The starting design was a 90-residue minibinder that laid its first and third helices against a short helix and the neighbouring loops of its target, a restriction endonuclease fold toxin 5 domain-containing protein from Morganellaceae.

Target sequence, possibly one domain of the protein: MDTNFDGWKPAQCLFLEAKAKYDQFFKDGEPNDFYKNIKLKGKRSGYDSMINQARRQNLVCETLDNIPKSHWHFLEPISYEYFLTAFSMFPNITVFNTKL

Starting binder: NRERAFDEVVKLFEKYADLIFKLVESDDPNGVENAGKVMVAAQREVTKLIRKKFGDDPELYADKMRQARGSASQLKMEVEELIAEKRARQ

Folding the sequences together gives this model.
Amino acid sequence: MDTNFDGWKPAQCLFLEAKAKYDQFFKDGEPNDFYKNIKLKGKRSGYDSMINQARRQNLVCETLDNIPKSHWHFLEPISYEYFLTAFSMFPNITVFNTKL
Amino acid sequence: NRERAFDEVVKLFEKYADLIFKLVESDDPNGVENAGKVMVAAQREVTKLIRKKFGDDPELYADKMRQARGSASQLKMEVEELIAEKRARQ
């Protein structure tokens, strides 16, 4: 169990992610140029890090027979709508537009 | 050209980010404080470069400044997470 789990749904939810102010990284509904291209810790852009985090969580869930799930909660609507689509290739990821 | 100007801003930001992470991760008791000073300098120098490269087009300048502020916010979040992780190991 890594640091990305939650305790709200003990057997069914391994990962819980809360993303509060992510609309600032978007221009016209797309990731802006700096979010996609400035490489930070780990030599990935912020965008690539987000995608990689989702990919790794889905892989862990697949390794566990697709029983656990990962829930991603976005406070703001533009990032919600973008990542709802972008994570659709990850069957164990569910994306919510949740006020926190 | 605009492609090279964009690349210059990205590389400058990355140079400062690398230094900031180095300072936070070091054993220097002043590392976190010095990282904060570098972050202030980075904001100033990145702003200067964006103004130099994009300042002739007010809409483009404003857009690049908005994007730079977002990336600075992301860097701050990652630095704060690293500081918290480091303190938890102690």

All structures here were modelled, and every outcome was a prediction drawn from the modelled interface, not a measurement.

On helix 1, binder Phe6, Val9, Val10 and Phe13 lay along target Phe34, Ile38 and Leu40, while Glu14 hydrogen-bonded to the backbone of target Lys39. On helix 3, binder Gln67 bonded to the backbone of target Asp33 and Phe34, and Gln74 rested among target Phe25, Tyr35 and Leu40. Binder Asp63 and Lys64 formed salt bridges with target Lys27 and Asp33, respectively. Each candidate was made by changing binder residues in the running best.

## Candidate 1: position 78

Changing Glu78 to Gln on helix 3 ranked better than the starting design. Both side chains lay against target Leu40, but the glutamine also hydrogen-bonded to the backbone of target Lys41. An amide can donate a hydrogen bond where a carboxylate cannot, which may explain the gain. Gln78 was carried forward.

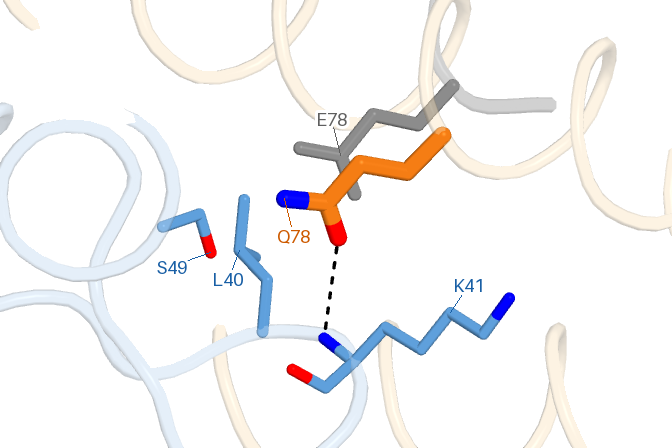
Glu78 to Gln, with the old side chain in gray, the new one in orange, and target Leu40, Lys41 and Ser49 in blue. These views use one predicted model apiece and draw its polar contacts as dashes; the text goes by what most predictions agree on, which may be fewer bonds.

## Candidate 2: positions 14 and 78

Glu14 to Leu, together with Gln78 to Lys, came out far behind in the prediction. The binder could no longer be placed reliably, so its new contacts were unknown. Both original residues had bonded to the target backbone, which a leucine side chain cannot do, but the pairing left the blame unassigned.

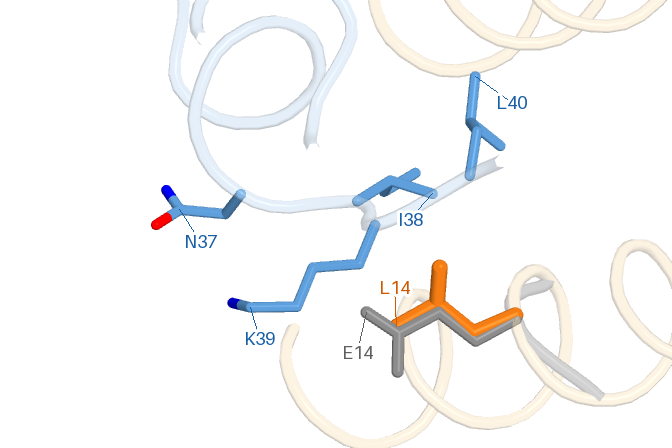
Glu14 to Leu, laid onto the earlier pose beside target Ile38, Lys39 and Leu40.

## Candidate 3: positions 6 and 70

With Phe6 to Asp and Gly70 to Ala, the design ranked far better. Ala70 packed against target Gln24 and Phe25, which glycine had only grazed, and alanine also generally steadies a helix. Asp6 gave up the ring's contacts with target Asp33, Phe34 and Asn37 and put a negative charge near that of Asp33, while binder Val10 picked up Phe34 and Asn37. The chemistry looked more favorable at position 70, but neither change was tested alone. Both entered the running best.

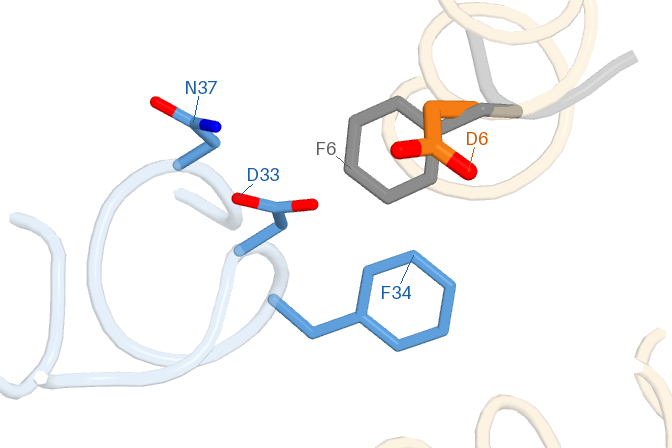
Phe6 to Asp beside target Asp33, Phe34 and Asn37.

## Candidate 4: positions 14 and 74

The combination of Glu14 to Asn and Gln74 to Tyr ranked worse. Asn14 kept the bond to target Lys39 but lost touch with Ile38. Tyr74 retained target Phe25 and Leu40 and also reached Tyr22 and Gly46. The wider footprint did not lift the design, perhaps because the ring fitted awkwardly or because the loss at position 14 outweighed it.

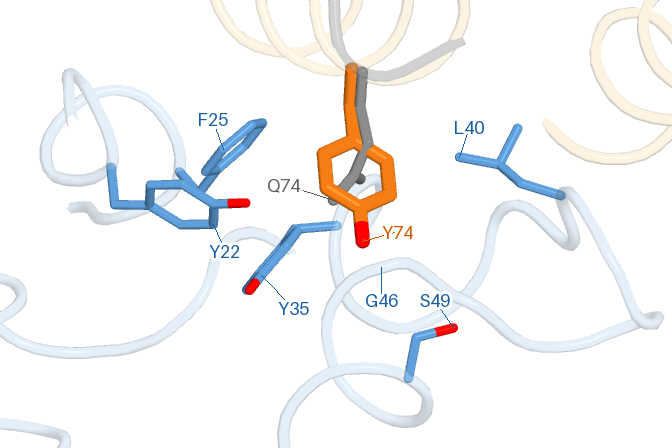
Gln74 to Tyr among target Tyr22, Phe25, Tyr35, Leu40 and Gly46.

## Candidate 5: positions 6 and 81

Asp6 to Ala, paired with Glu81 to Arg, came out behind. Alanine removed the like charge near target Asp33 but made little contact. On helix 3, Glu81 had formed a salt bridge with target Lys41, whereas arginine found no lasting partner, and binder Gln78 and Leu82 also stopped packing against that lysine. Reversing the charge beside it was a plausible, though not isolated, cause.

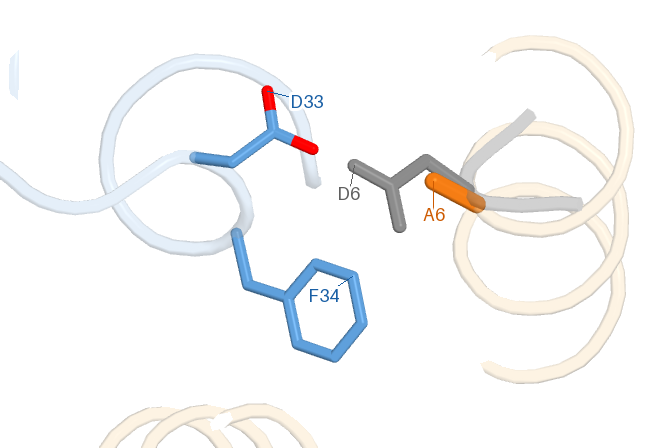
Asp6 to Ala next to target Asp33 and Phe34.

## Candidate 6: positions 10 and 17

Two changes on helix 1, Val10 to Asn and Ala17 to Thr, ranked far worse and gave no dependable model of the complex. Val10 had sat against target Phe34, Asn37 and Ile38, and Ala17 had just reached Leu40. A polar amide may have suited that largely greasy patch poorly, or the branched threonine may have lacked room.

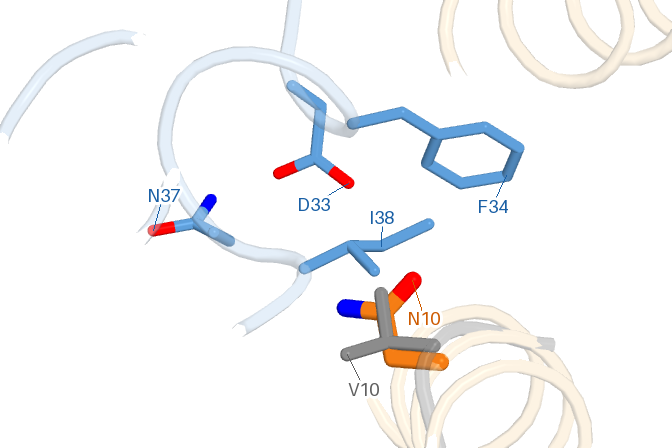
Val10 to Asn near target Phe34, Asn37 and Ile38.

## Candidate 7: position 17

On its own, Ala17 to Lys put the design far behind the running best, with its position on the target uncertain. Although alanine had only brushed target Leu40, its small size may have mattered. A long, positive side chain probably fitted badly against a target loop already carrying Lys39, Lys41 and Arg44.

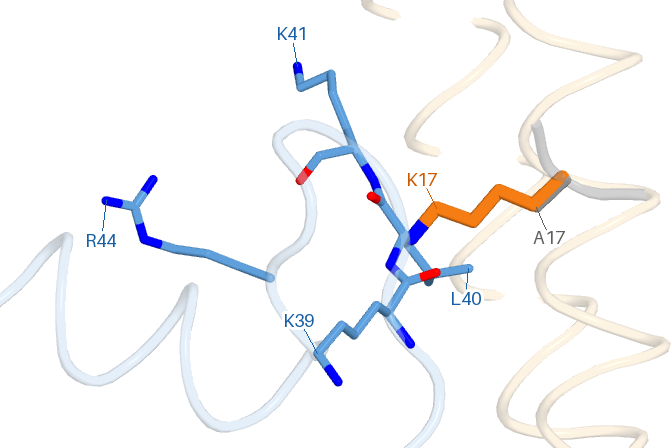
Ala17 to Lys, superimposed on the earlier pose with target Lys39, Leu40, Lys41 and Arg44.

## Candidate 8: positions 13 and 68

The candidate with Phe13 to Ala and Ala68 to Gly ranked far worse, and no trustworthy arrangement emerged. Phe13 had covered target Ile38 and Leu40, and Ala68 had met Phe34. Both changes removed nonpolar surface, probably leaving these hydrophobic target residues poorly covered, though their separate costs were unknown.

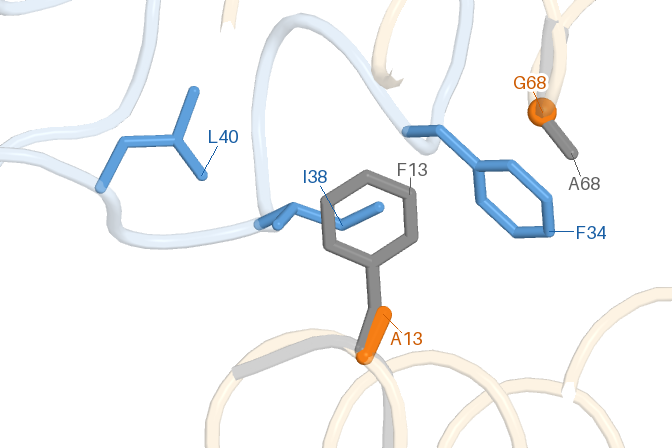
Phe13 to Ala and Ala68 to Gly, laid onto the earlier pose with target Phe34, Ile38 and Leu40.

## Candidate 9: position 14

Glu14 to Asp came out far behind in the prediction, and the binder was not convincingly docked. Glutamate had lain along target Ile38 and Lys39 while bonding to the latter's backbone. Aspartate kept the charge with one methylene less, yet the equally short asparagine had preserved the bond in candidate 4, so length alone did not explain the result.

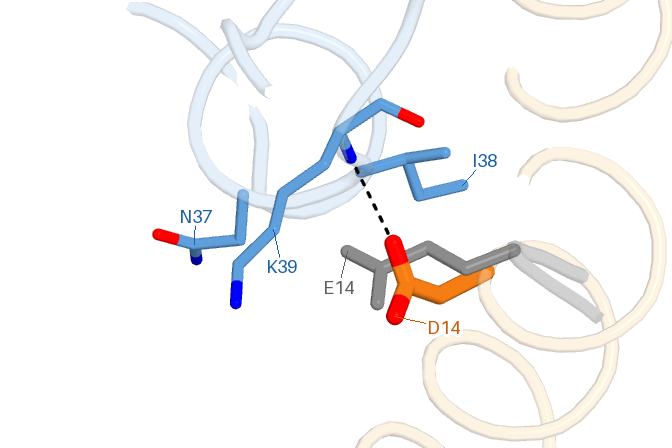
Glu14 to Asp beside target Asn37, Ile38 and Lys39.

## Candidate 10: position 14

Changing Glu14 to Met ranked far worse and left the binding mode unresolved. Methionine had the length to follow target Ile38 and Lys39 but no strong hydrogen-bonding group for the backbone. This suggested that the position needed a suitably placed polar group.

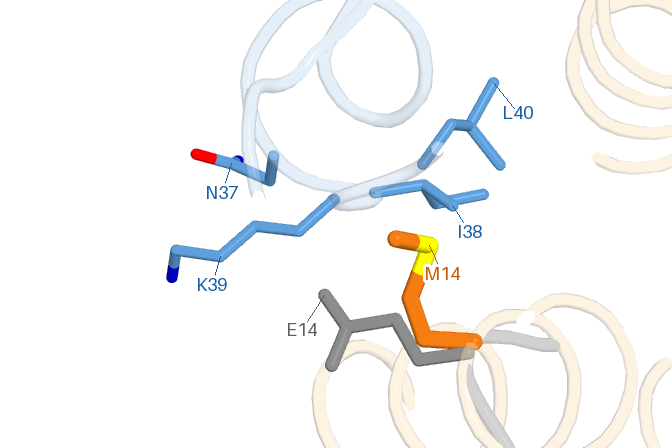
Glu14 to Met, overlaid on the earlier pose near target Ile38, Lys39 and Leu40.

## Candidate 11: positions 6 and 74

Asp6 to Tyr, made alongside Gln74 to Leu, came out ahead. Tyr6 removed the like charge beside target Asp33, packed against Asp33 and Phe34, and hydrogen-bonded to Asn37 and the Asp33 backbone. Leu74 kept target Phe25 and Leu40 and added Tyr35, bringing a nonpolar side chain to a hydrophobic cluster. Binder Arg66 also gained a bond to the backbone of target Phe26. Either change could have supplied the improvement, and both were carried forward.

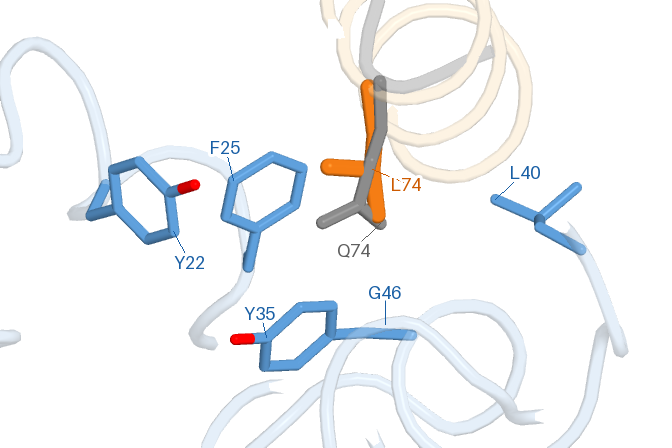
Gln74 to Leu among target Tyr22, Phe25, Tyr35 and Leu40.

## Candidate 12: positions 67 and 70

With Gln67 to Met and Ala70 to Val, the design ranked far worse and could not be positioned with confidence. Methionine lacked the amide that had bonded to the backbone of target Asp33 and Phe34. Valine, bulkier than alanine and less at home in a helix, may also have crowded target Gln24 and Phe25.

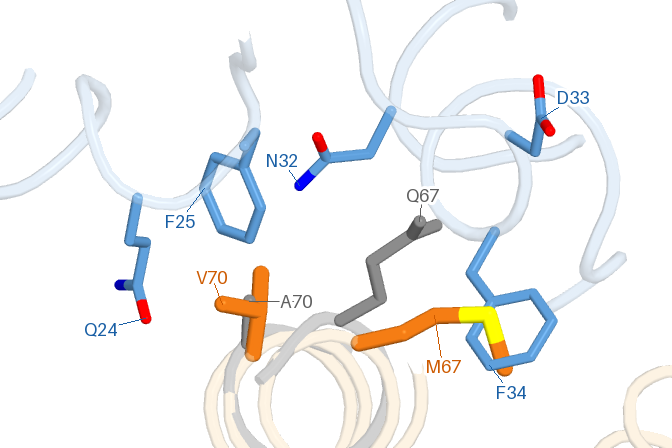
Gln67 to Met and Ala70 to Val, laid onto the earlier pose with target Gln24, Phe25, Asp33 and Phe34.

## Candidate 13: positions 14 and 53

Glu14 to Thr plus Lys53 to Ser finished about level with the running best and was not kept. Thr14 lost target Ile38 but held the backbone bond to Lys39, suggesting that this bond mattered more than a negative charge. Position 53, on helix 2, made no consistent contact with the target before or after.

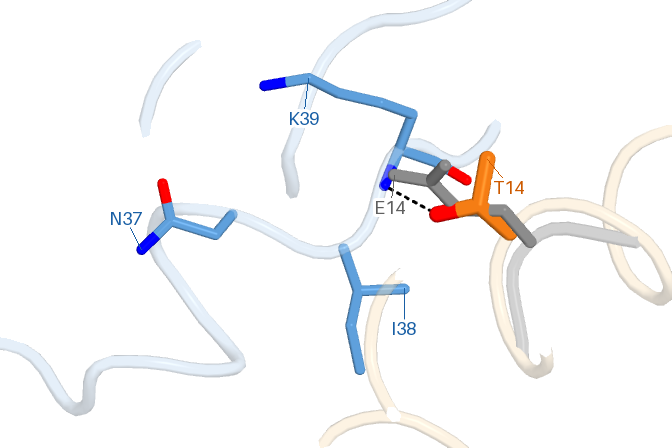
Glu14 to Thr beside target Asn37, Ile38 and Lys39.

## Candidate 14: positions 67 and 73

Gln67 to Glu and Ser73 to Asn together left the ranking essentially unchanged. Glu67 preserved the backbone bonds to target Asp33 and Phe34, despite sharing the charge of Asp33. Asn73 hydrogen-bonded to target Gln24, which serine had scarcely reached. A small penalty and a small gain may have cancelled, and neither change was adopted.

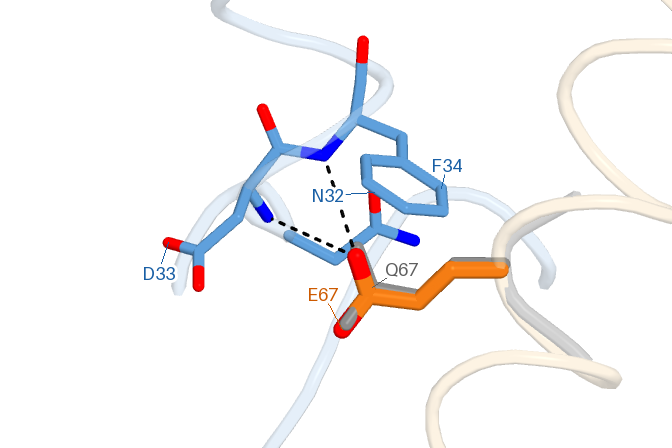
Gln67 to Glu against target Asn32, Asp33 and Phe34.

## Candidate 15: position 67

Made alone, Gln67 to Met came out far behind. Methionine packed against target Asn32, Asp33 and Phe34, but the backbone hydrogen bonds were gone, as was the one from binder Arg66 to target Gln24. Since glutamate had kept both the bonds at position 67 and the ranking, those bonds seemed to supply something that packing could not replace.

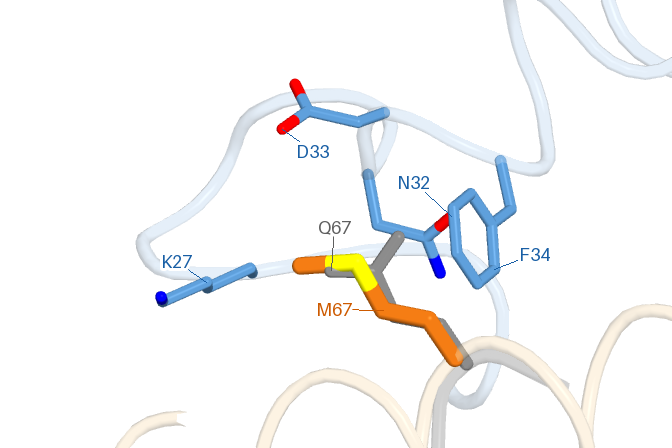
Gln67 to Met with target Lys27, Asn32, Asp33 and Phe34.

## Candidate 16: position 74

Leu74 to Gly ranked far worse, with no credible placement on the target. Leucine had occupied the space among target Phe25, Tyr35 and Leu40. Glycine presumably left that space empty and may also have loosened helix 3.

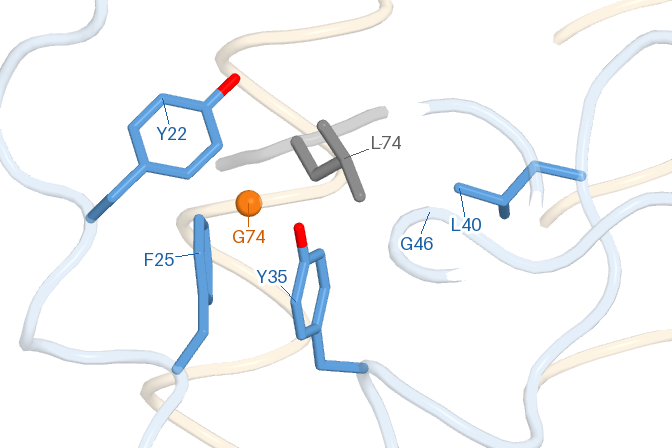
Leu74 to Gly amid target Tyr22, Phe25, Tyr35 and Leu40.

## Candidate 17: position 64

After Lys64 to Arg, the design ranked about the same, and lysine stayed. Arginine kept the contact with target Phe34 but not the salt bridge to Asp33, which implied that this charge pair contributed little.

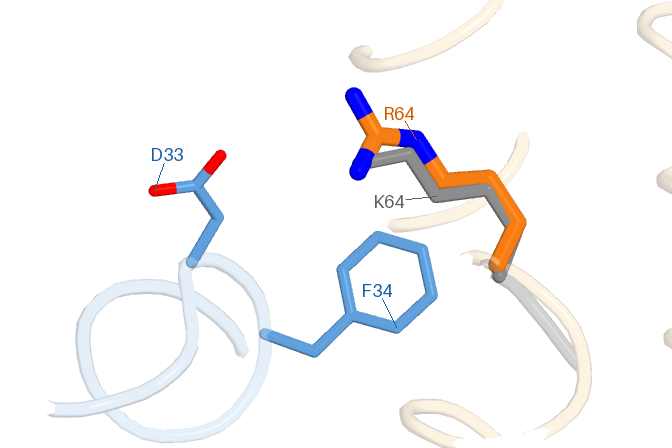
Lys64 to Arg next to target Asp33 and Phe34.

## Candidate 18: position 82

Leu82 to Ala came out roughly even and was not carried forward. Alanine lost leucine's contact with target Lys41, while binder Gln78 gained packing against that lysine. The leucine contact appeared either minor or easily replaced.

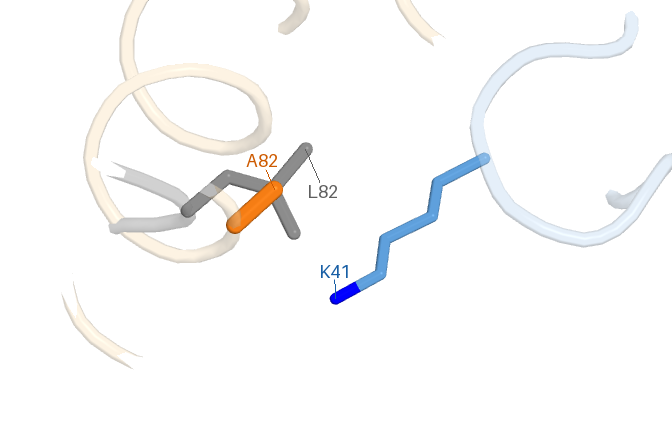
Leu82 to Ala near target Lys41.

## Candidate 19: positions 71 and 78

Ser71 to Glu, combined with Gln78 to Met, fell far behind in the prediction, and the modelled complex was too uncertain to read. Ser71 had lightly touched target Phe25, Phe34, Tyr35, Ile38 and Leu40, so glutamate probably forced a charge into tight, hydrophobic surroundings. Methionine also lacked the amide that had bonded to target Lys41. Either change could have been responsible.

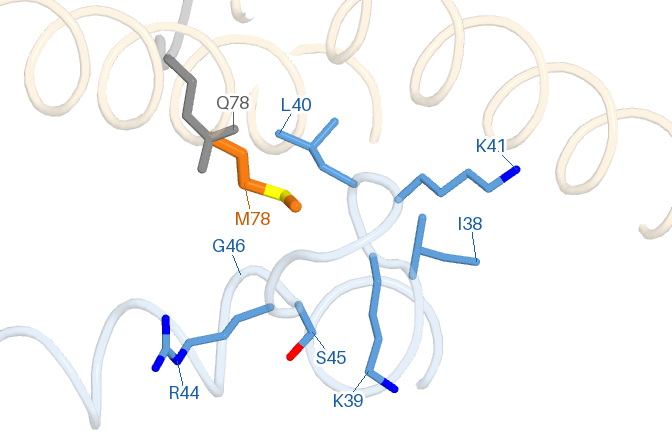
Gln78 to Met beside target Leu40, Lys41 and Arg44.

## What the target wants

The best design overall was candidate 11, which ranked far better than the start and had a confidently predicted interface. Its net changes were Phe6 to Tyr, Gly70 to Ala, Gln74 to Leu and Glu78 to Gln.

Final binder: NRERAYDEVVKLFEKYADLIFKLVESDDPNGVENAGKVMVAAQREVTKLIRKKFGDDPELYADKMRQARASASLLKMQVEELIAEKRARQ

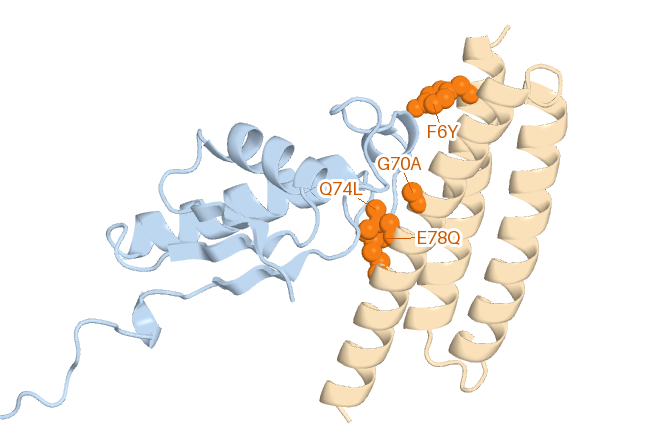
The whole final complex, with the target in pale blue, the binder in pale orange and the side chains that differ from the start as orange spheres.

The predictions favored a binder that covered target Phe25, Phe34, Tyr35, Ile38 and Leu40 with nonpolar side chains: Val10, Phe13 and Leu74, with alanines at 68 and 70. Tyr6 added a ring that could both pack and hydrogen-bond. Most of these positions were changed only in pairs, so their individual shares remained uncertain.

Around that core, the predictions favored polar side chains bonded to the target's backbone. Binder position 67 accepted Gln or, in a paired change, Glu. Position 14 accepted Glu or, likewise paired, Thr, and position 78 did better with Gln than with Glu. Positions 53, 64, 73 and 82 tolerated the substitutions tried.

The changes to avoid, by these predictions, were Met at 14 or 67, Asp at 14, Gly at 74 and Lys at 17. Paired changes also cautioned against trimming Phe13 and Ala68, making position 10 polar, reversing the charge of Glu81, or putting a larger, charged side chain in place of Ser71.